# Tuning a minibinder against a Bifidobacterium Gp53 family protein

The target is a Gp53 family protein from Bifidobacterium.

Target sequence: MSTHVITIDIPKHLWKNDNGSHGNWYAHNRLMQTLKRIGAWHAASYRNEHQHVSFQHCRLDVYVQYPPRGRNRADPSNADNIGKPIIDGFTQAGLWPDDNWQHVEGPFYRMSPTLAPPGLHRLEFHITETERPQQ

Starting binder: MSELTSALVKLARGGDGAVDEVVDALVPYVRRSGRGDERYIDDLIDIIIAYAPNEKLARRMERQVRRRLRRR

In silico complex, binder last:
Amino acid sequence: MSTHVITIDIPKHLWKNDNGSHGNWYAHNRLMQTLKRIGAWHAASYRNEHQHVSFQHCRLDVYVQYPPRGRNRADPSNADNIGKPIIDGFTQAGLWPDDNWQHVEGPFYRMSPTLAPPGLHRLEFHITETERPQQ
Amino acid sequence: MSELTSALVKLARGGDGAVDEVVDALVPYVRRSGRGDERYIDDLIDIIIAYAPNEKLARRMERQVRRRLRRR
């Protein structure tokens, strides 16, 4: 069993928890696509540096490092708003065969006691390979 | 990719010279990929400019990136 880590720094202007407040759905959709592209880009780079790995069975734990000023407003459900499109990007880049629960257990979001540098959030995607339960 | 992502974080914080650092890291990154197709370049530019904290820096970075890639 091994654990792999993909670390993605999200600057403040990309860390939005506005689910269409004030009717700006176009900006929200563009942000989701941007985050997906960022995720796909990081996963593709990871695969290129790791023999084009594709995780057949794994658990995904996501550790969120908040900037010092952001921790007082931390809400774990808000992290999924940012993490979900990134993980869709991982799937698009082939980090796993597809995103069903047989291949990927999670994501499980956890609050890291470590703070991110000022002005950004840091997401650590911990991918732990698991054994094939029926093969 | 480490040099490129470090430069992007610096750009996001508004650091002086960060645009030049991103551009300098991007050209060799693209060449090592072996990908020169227009769609790949456009998608990568869209990702890169998303790290810019404002439209002025995003436009400046896109112009410099496209100029540098045309020279090659």
């Amino acid at each position: 069993m091994s654990t792999h880590v993909i670390t993605i720094d999200i600057p403040k202007h990309l860390w939005k928890n506005d689910n269409g407040s004030h009717g700006n759905w176009y900006a929200h959709n563009r942000l989701m696509q941007t985050l997906k592209r960022i995720g796909a880009w990081h996963a593709a780079s990871y695969r290129n540096e790791h023999q084009h790995v594709s995780f057949q069975h794994c658990r995904l734990d996501v550790y969120v490092q908040y900037p010092p000023r952001g921790r007082n407003r931390a809400d774990p459900s808000n992290a999924d708003n940012i993490g979900k499109p990134i993980i869709d990007g991982f799937t698009q880049a082939g980090l796993w065969p597809d995103d069903n629960w047989q291949h990927v257990e999670g994501p499980f979001y956890r609050m890291s006691p470590t703070l991110a540098p000022p002005g950004l959030h840091r997401l650590e995607f911990h991918i732990t390979e698991t054994e094939r339960p029926q093969q | 990719m480490s040099e490129l992502t470090s430069a992007l974080v610096k750009l996001a914080r508004g650091g002086d010279g960060a645009v030049d650092e991103v551009v300098d890291a991007l050209v060799p990154y693209v060449r090592r990929s072996g990908r020169g197709d227009e769609r790949y370049i456009d998608d990568l530019i869209d990702i890169i400019i998303a790290y810019a904290p404002n439209e002025k820096l995003a436009r400046r970075m896109e112009r410099q990136v496209r100029r540098r890639l045309r020279r090659r």

Every structure and every effect on binding described here comes from computation, not from an experiment.

## Helices 1 and 3 against the target

The first candidate, A50F in binder helix 3, gives a large predicted loss. Both residues make a backbone hydrogen bond to target H13. The ring adds packing on target R30 and T34, but binder T5 loses touch with target W41, so the extra bulk may be shifting the binder.

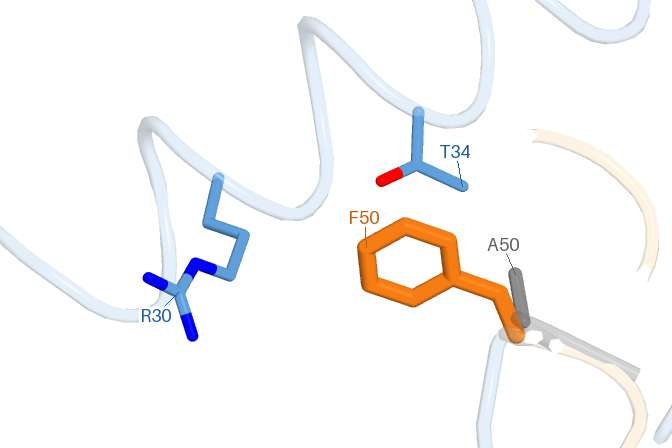
A50F beside target R30 and T34, with the old side chain gray, the new one orange and target residues blue. Throughout, dashed lines are the polar contacts of just the one model drawn; a bond that most other predictions lack is treated as absent in the text.

I47L, also in helix 3, is predicted to bind far more weakly. Isoleucine rests against target R37 and W41, whereas the leucine version cannot be docked with confidence. The two are isomers, so the position of the branch probably matters.

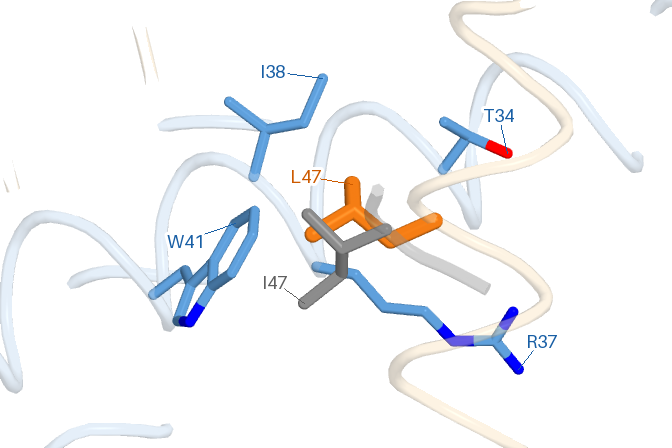
I47L with target T34, R37, I38 and W41.

R13Q, in helix 1, is predicted to bind better and becomes the template. Glutamine keeps arginine's hydrogen bond to the backbone of target P118. Meanwhile binder I47 picks up target I38, and binder Y51 hydrogen-bonds to the backbone of target D9. The shorter, neutral side chain may let the binder settle more snugly.

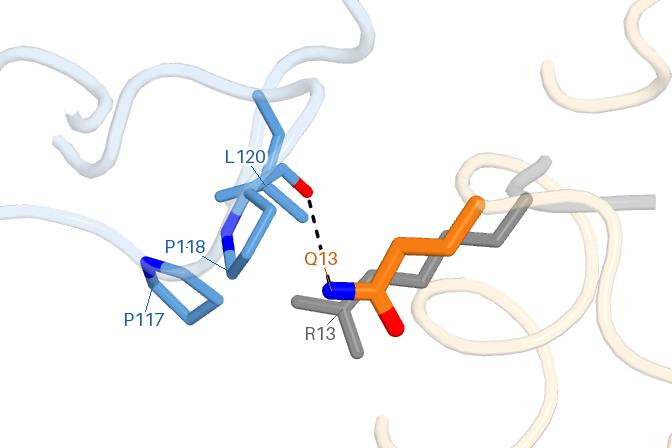
R13Q near target P117, P118 and L120.

L8I, in helix 1, is computed to be unfavorable. Either residue lies against target W41, and binder Y51 even adds a backbone hydrogen bond to target H13. The contacts don't explain the loss, though isoleucine is generally less comfortable in a helix.

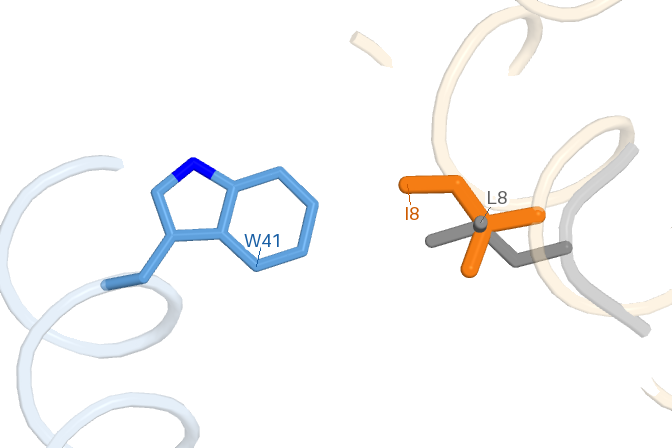
L8I next to target W41.

Back in helix 3, A50K is predicted to bind much worse. The backbone bond to target H13 survives and lysine reaches target T34, but its positive charge sits near target R37. Target W41 also loses its packing with binder M1 and its hydrogen bond with binder Y29. Repulsion may contribute, but the loss with neutral phenylalanine suggests size is a problem too.

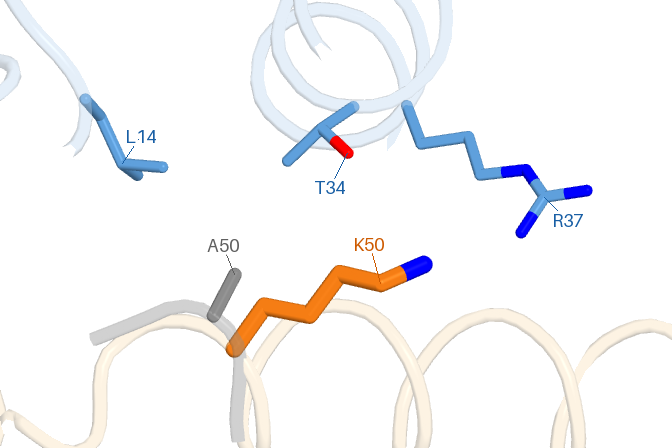
A50K with target L14, T34 and R37.

## Helix 4

R59A leaves predicted binding about the same, and the template keeps its arginine. Neither side chain makes lasting contact with the target from this spot in helix 4, which is consistent with the lack of effect.

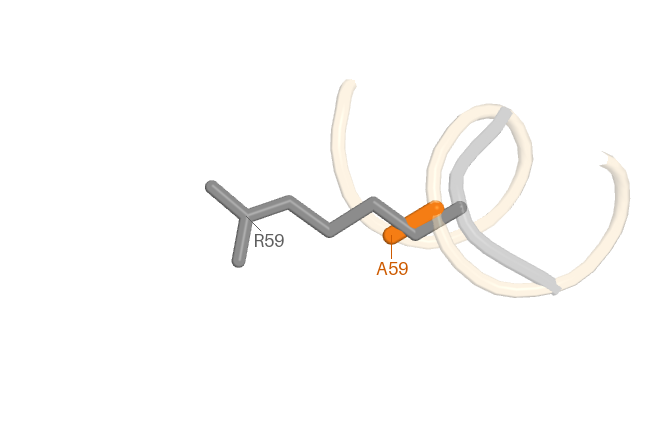
R59A, with no target residue close enough to draw.

## The surface from target D9 to W41

Y51R, in helix 3, brings a large predicted loss. Tyrosine covers target P11 and I38 while hydrogen-bonding to the backbone of target D9; with arginine, no reliable binding mode emerges. A flexible, charged chain is presumably a poor cover for those nonpolar side chains.

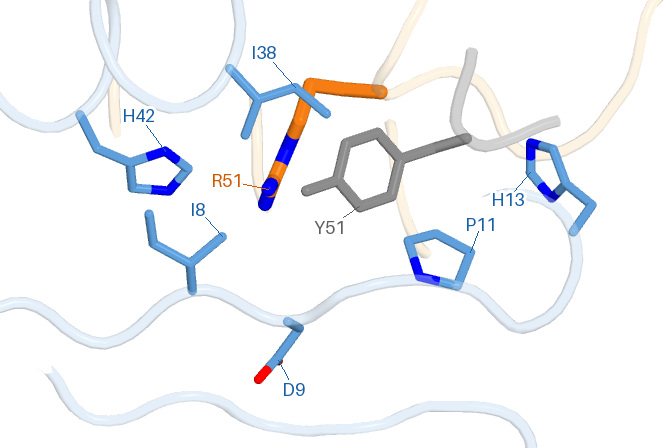
Y51R among target I8, D9, P11, H13, I38 and H42.

The next candidate, I47V in helix 3, is predicted to bind more weakly. Valine touches the same target residues as isoleucine: R37, I38 and W41. It keeps the branch next to the backbone but is a carbon smaller, so it probably fills the space less completely.

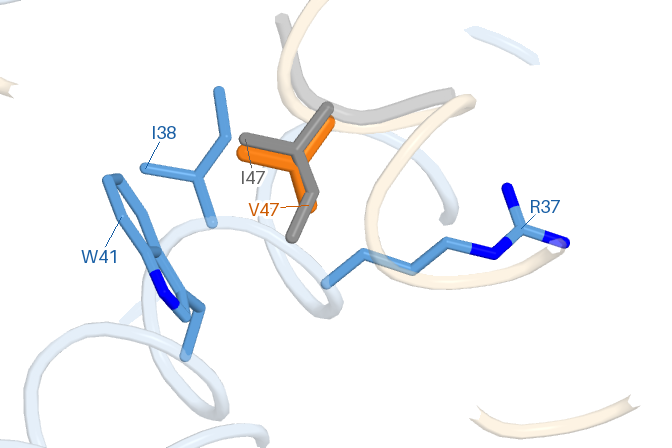
I47V against target R37, I38 and W41.

V9F, in helix 1, is computed to be strongly unfavorable. Like valine, phenylalanine contacts target D9 and L120, but the contact from binder I47 to target I38 disappears, as does the hydrogen bond from binder Y51 to target D9. A large ring here may prop the binder away from the surface.

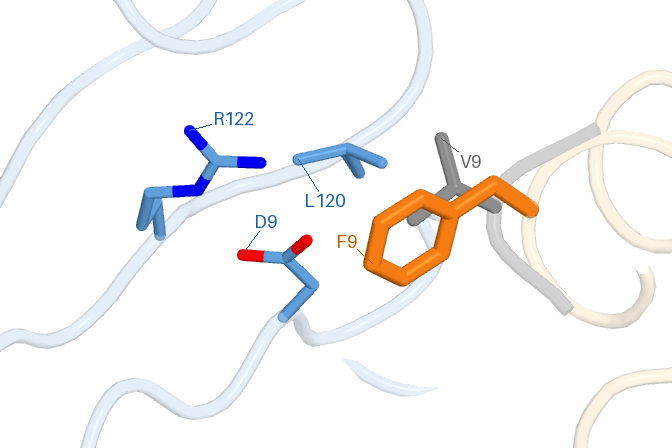
V9F with target D9, L120 and R122.

One turn along helix 1, Q13F gives a predicted loss. The ring leans on target G119 but cannot replace glutamine's hydrogen bond to the backbone of target P118. Binder Y51 gains a backbone bond to target H13 while losing its bond to target D9, and binder I47 leaves target I38. Nonpolar packing seems a poor trade for a hydrogen bond at this loop.

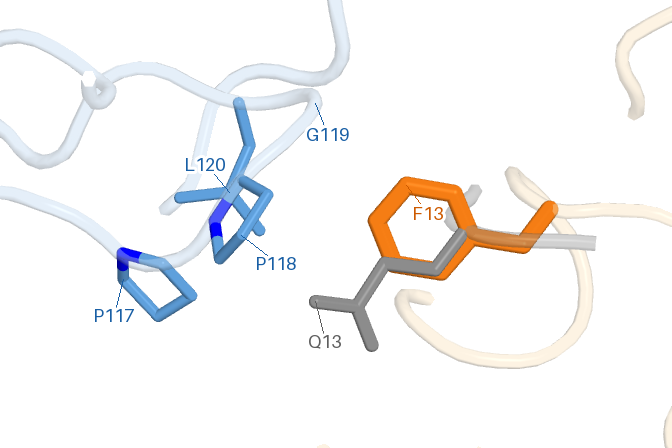
Q13F alongside target P117, P118, G119 and L120.

With L8R, also in helix 1, the binder is predicted to bind far worse. Leucine's packing on target W41 gives way to a complex that cannot be modelled with confidence. Arginine can stack on tryptophan, but here it probably brings a charge into a spot that needs a nonpolar fit.

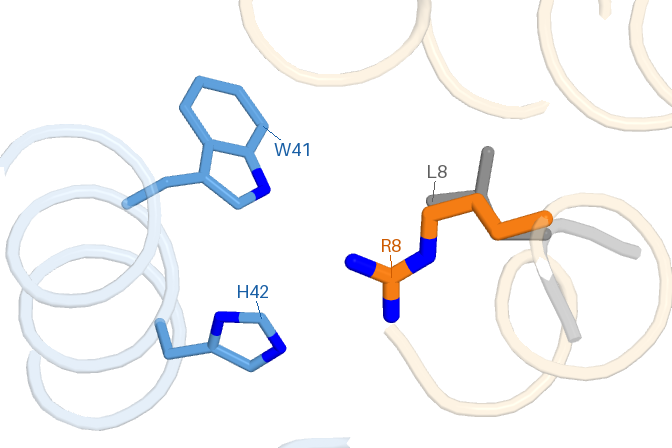
L8R near target W41 and H42.

I47Y, in helix 3, produces a large predicted loss. Tyrosine keeps target I38 and W41, gives up R37, and both packs against and hydrogen-bonds to H42. Binder Y40 and D43 now touch target W41, and binder A50 touches target I38, but binder M1 comes off target W41, H42 and S45. The ring appears to force a rearrangement that the new contacts don't repay.

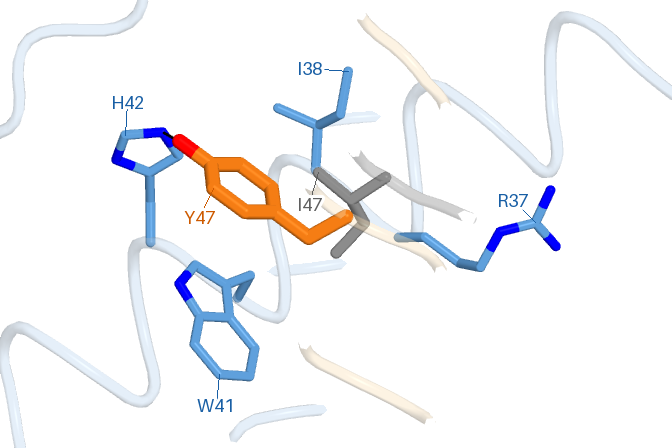
I47Y with target R37, I38, W41 and H42.

## Helix 1 and the loop after helix 3

Q13K, in helix 1, is predicted to bind worse. Lysine only grazes target P117 and P118, losing glutamine's hydrogen bond, and binder I47 slips off target I38. Since arginine makes that bond and still trails glutamine, the site seems to prefer a donor that is also compact and neutral.

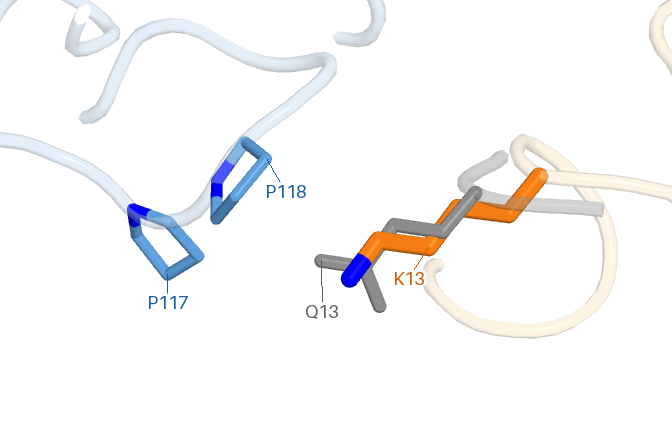
Q13K beside target P117 and P118.

Near the start of helix 1, L4M is computed to be unfavorable. Both side chains sit on target W41, so the contacts offer no explanation. Methionine's greater flexibility is one possible cost.

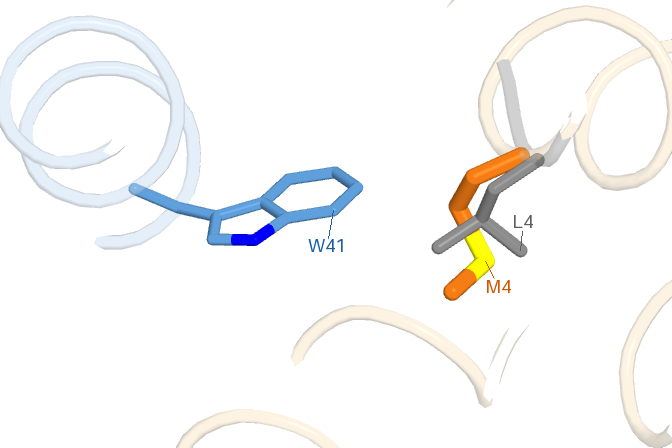
L4M against target W41.

P53E, in the loop after helix 3, is predicted to bind much more weakly. Proline and glutamate each just brush target H13, and the one contact lost is binder Y29's packing on target W41. That hardly accounts for so large an effect. Proline may stiffen the loop beside binder A50 and A52, whose backbones bond to target H13.

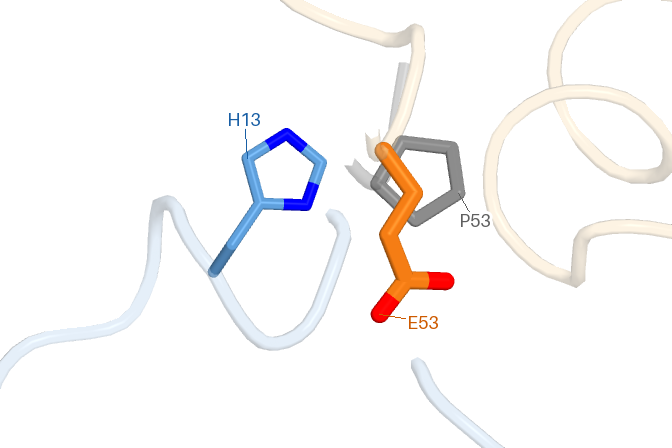
P53E near target H13.

V9S, in helix 1, gives a predicted gain and joins Q13 in the template. Valine packs against target D9 and L120, whereas serine hydrogen-bonds to D9. A small hydroxyl is plausibly a better neighbor for aspartate than either valine or the bulkier phenylalanine.

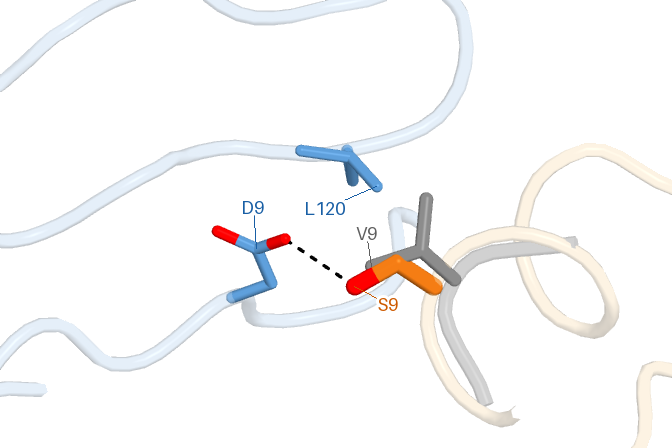
V9S with target D9 and L120.

## Aromatic residues around target W41

Y51W, in helix 3, makes no real difference to predicted binding, so tyrosine stays. Tryptophan preserves the hydrogen bond to the backbone of target D9 and the packing on P11 and I38, and extends to W41 and H42. An aromatic ring with a donor seems sufficient, and the extra reach brings no evident benefit.

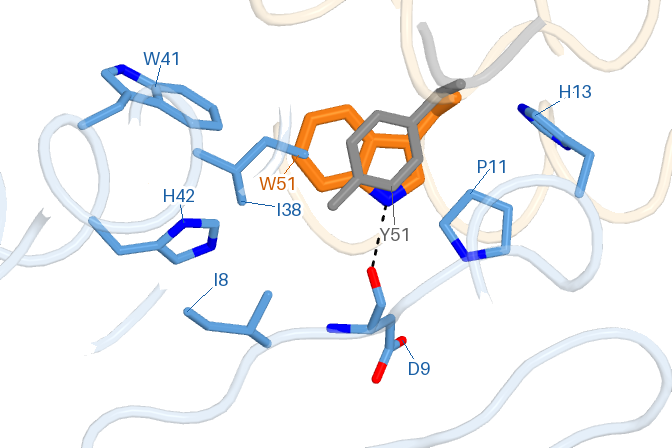
Y51W among target I8, D9, P11, H13, I38, W41 and H42.

Y29H, in helix 2, is predicted to bind more tightly and is carried into the template. Histidine, like tyrosine, both packs on and hydrogen-bonds to target W41. The new contacts lie elsewhere: binder M1 meets target T7, binder D43 meets target R37, and binder R32 makes a backbone hydrogen bond with target N48. The smaller ring may let these neighbors draw closer.

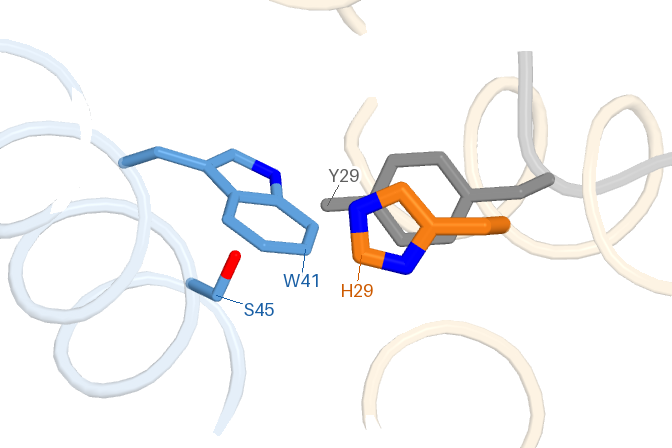
Y29H next to target W41 and S45.

## The complete interface

The best design combines V9S, R13Q and Y29H, and is predicted to bind far better than the starting binder, with a confidently modelled interface.

Final binder: MSELTSALSKLAQGGDGAVDEVVDALVPHVRRSGRGDERYIDDLIDIIIAYAPNEKLARRMERQVRRRLRRR

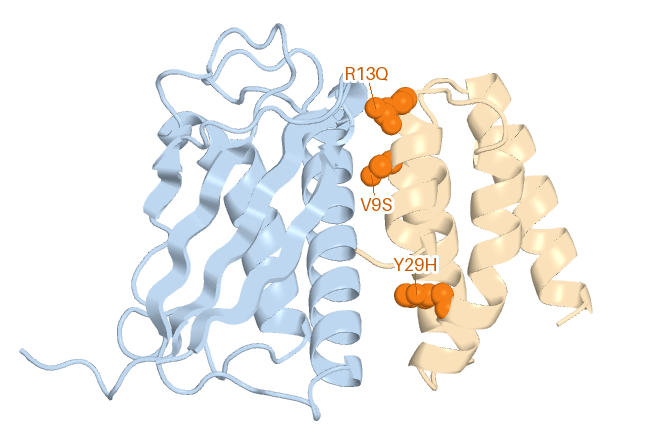
The whole final complex, with the target pale blue, the binder pale orange and the side chains changed by V9S, R13Q and Y29H as orange spheres.

The predictions favor a close-fitting, mostly nonpolar cradle for target W41, built from binder L4, T5, L8, H29, L44 and I47. Leucine is preferred at 4 and 8, and histidine over tyrosine at 29. Isoleucine at 47, which also meets target R37 and I38, beats its isomer as well as smaller and larger replacements.

Beside this core, the predictions favor an aromatic donor, tyrosine or tryptophan, at binder position 51 to cover target P11 and I38. Modest, neutral polar side chains suit the target's D9 and the P118 backbone: serine at binder position 9 and glutamine at 13. Alanine at 50 and proline at 53 are worth keeping around the backbone bonds to target H13. Binder D43 forms a salt bridge with target R37, though no candidate tests it.

The mutations to avoid, on these predictions, put bulky rings at binder positions 9, 13, 47 or 50, or positive charges at 8, 13, 50 or 51. Each of the predicted gains comes from a smaller side chain that makes or keeps a hydrogen bond, while simply reaching more of the target does not pay.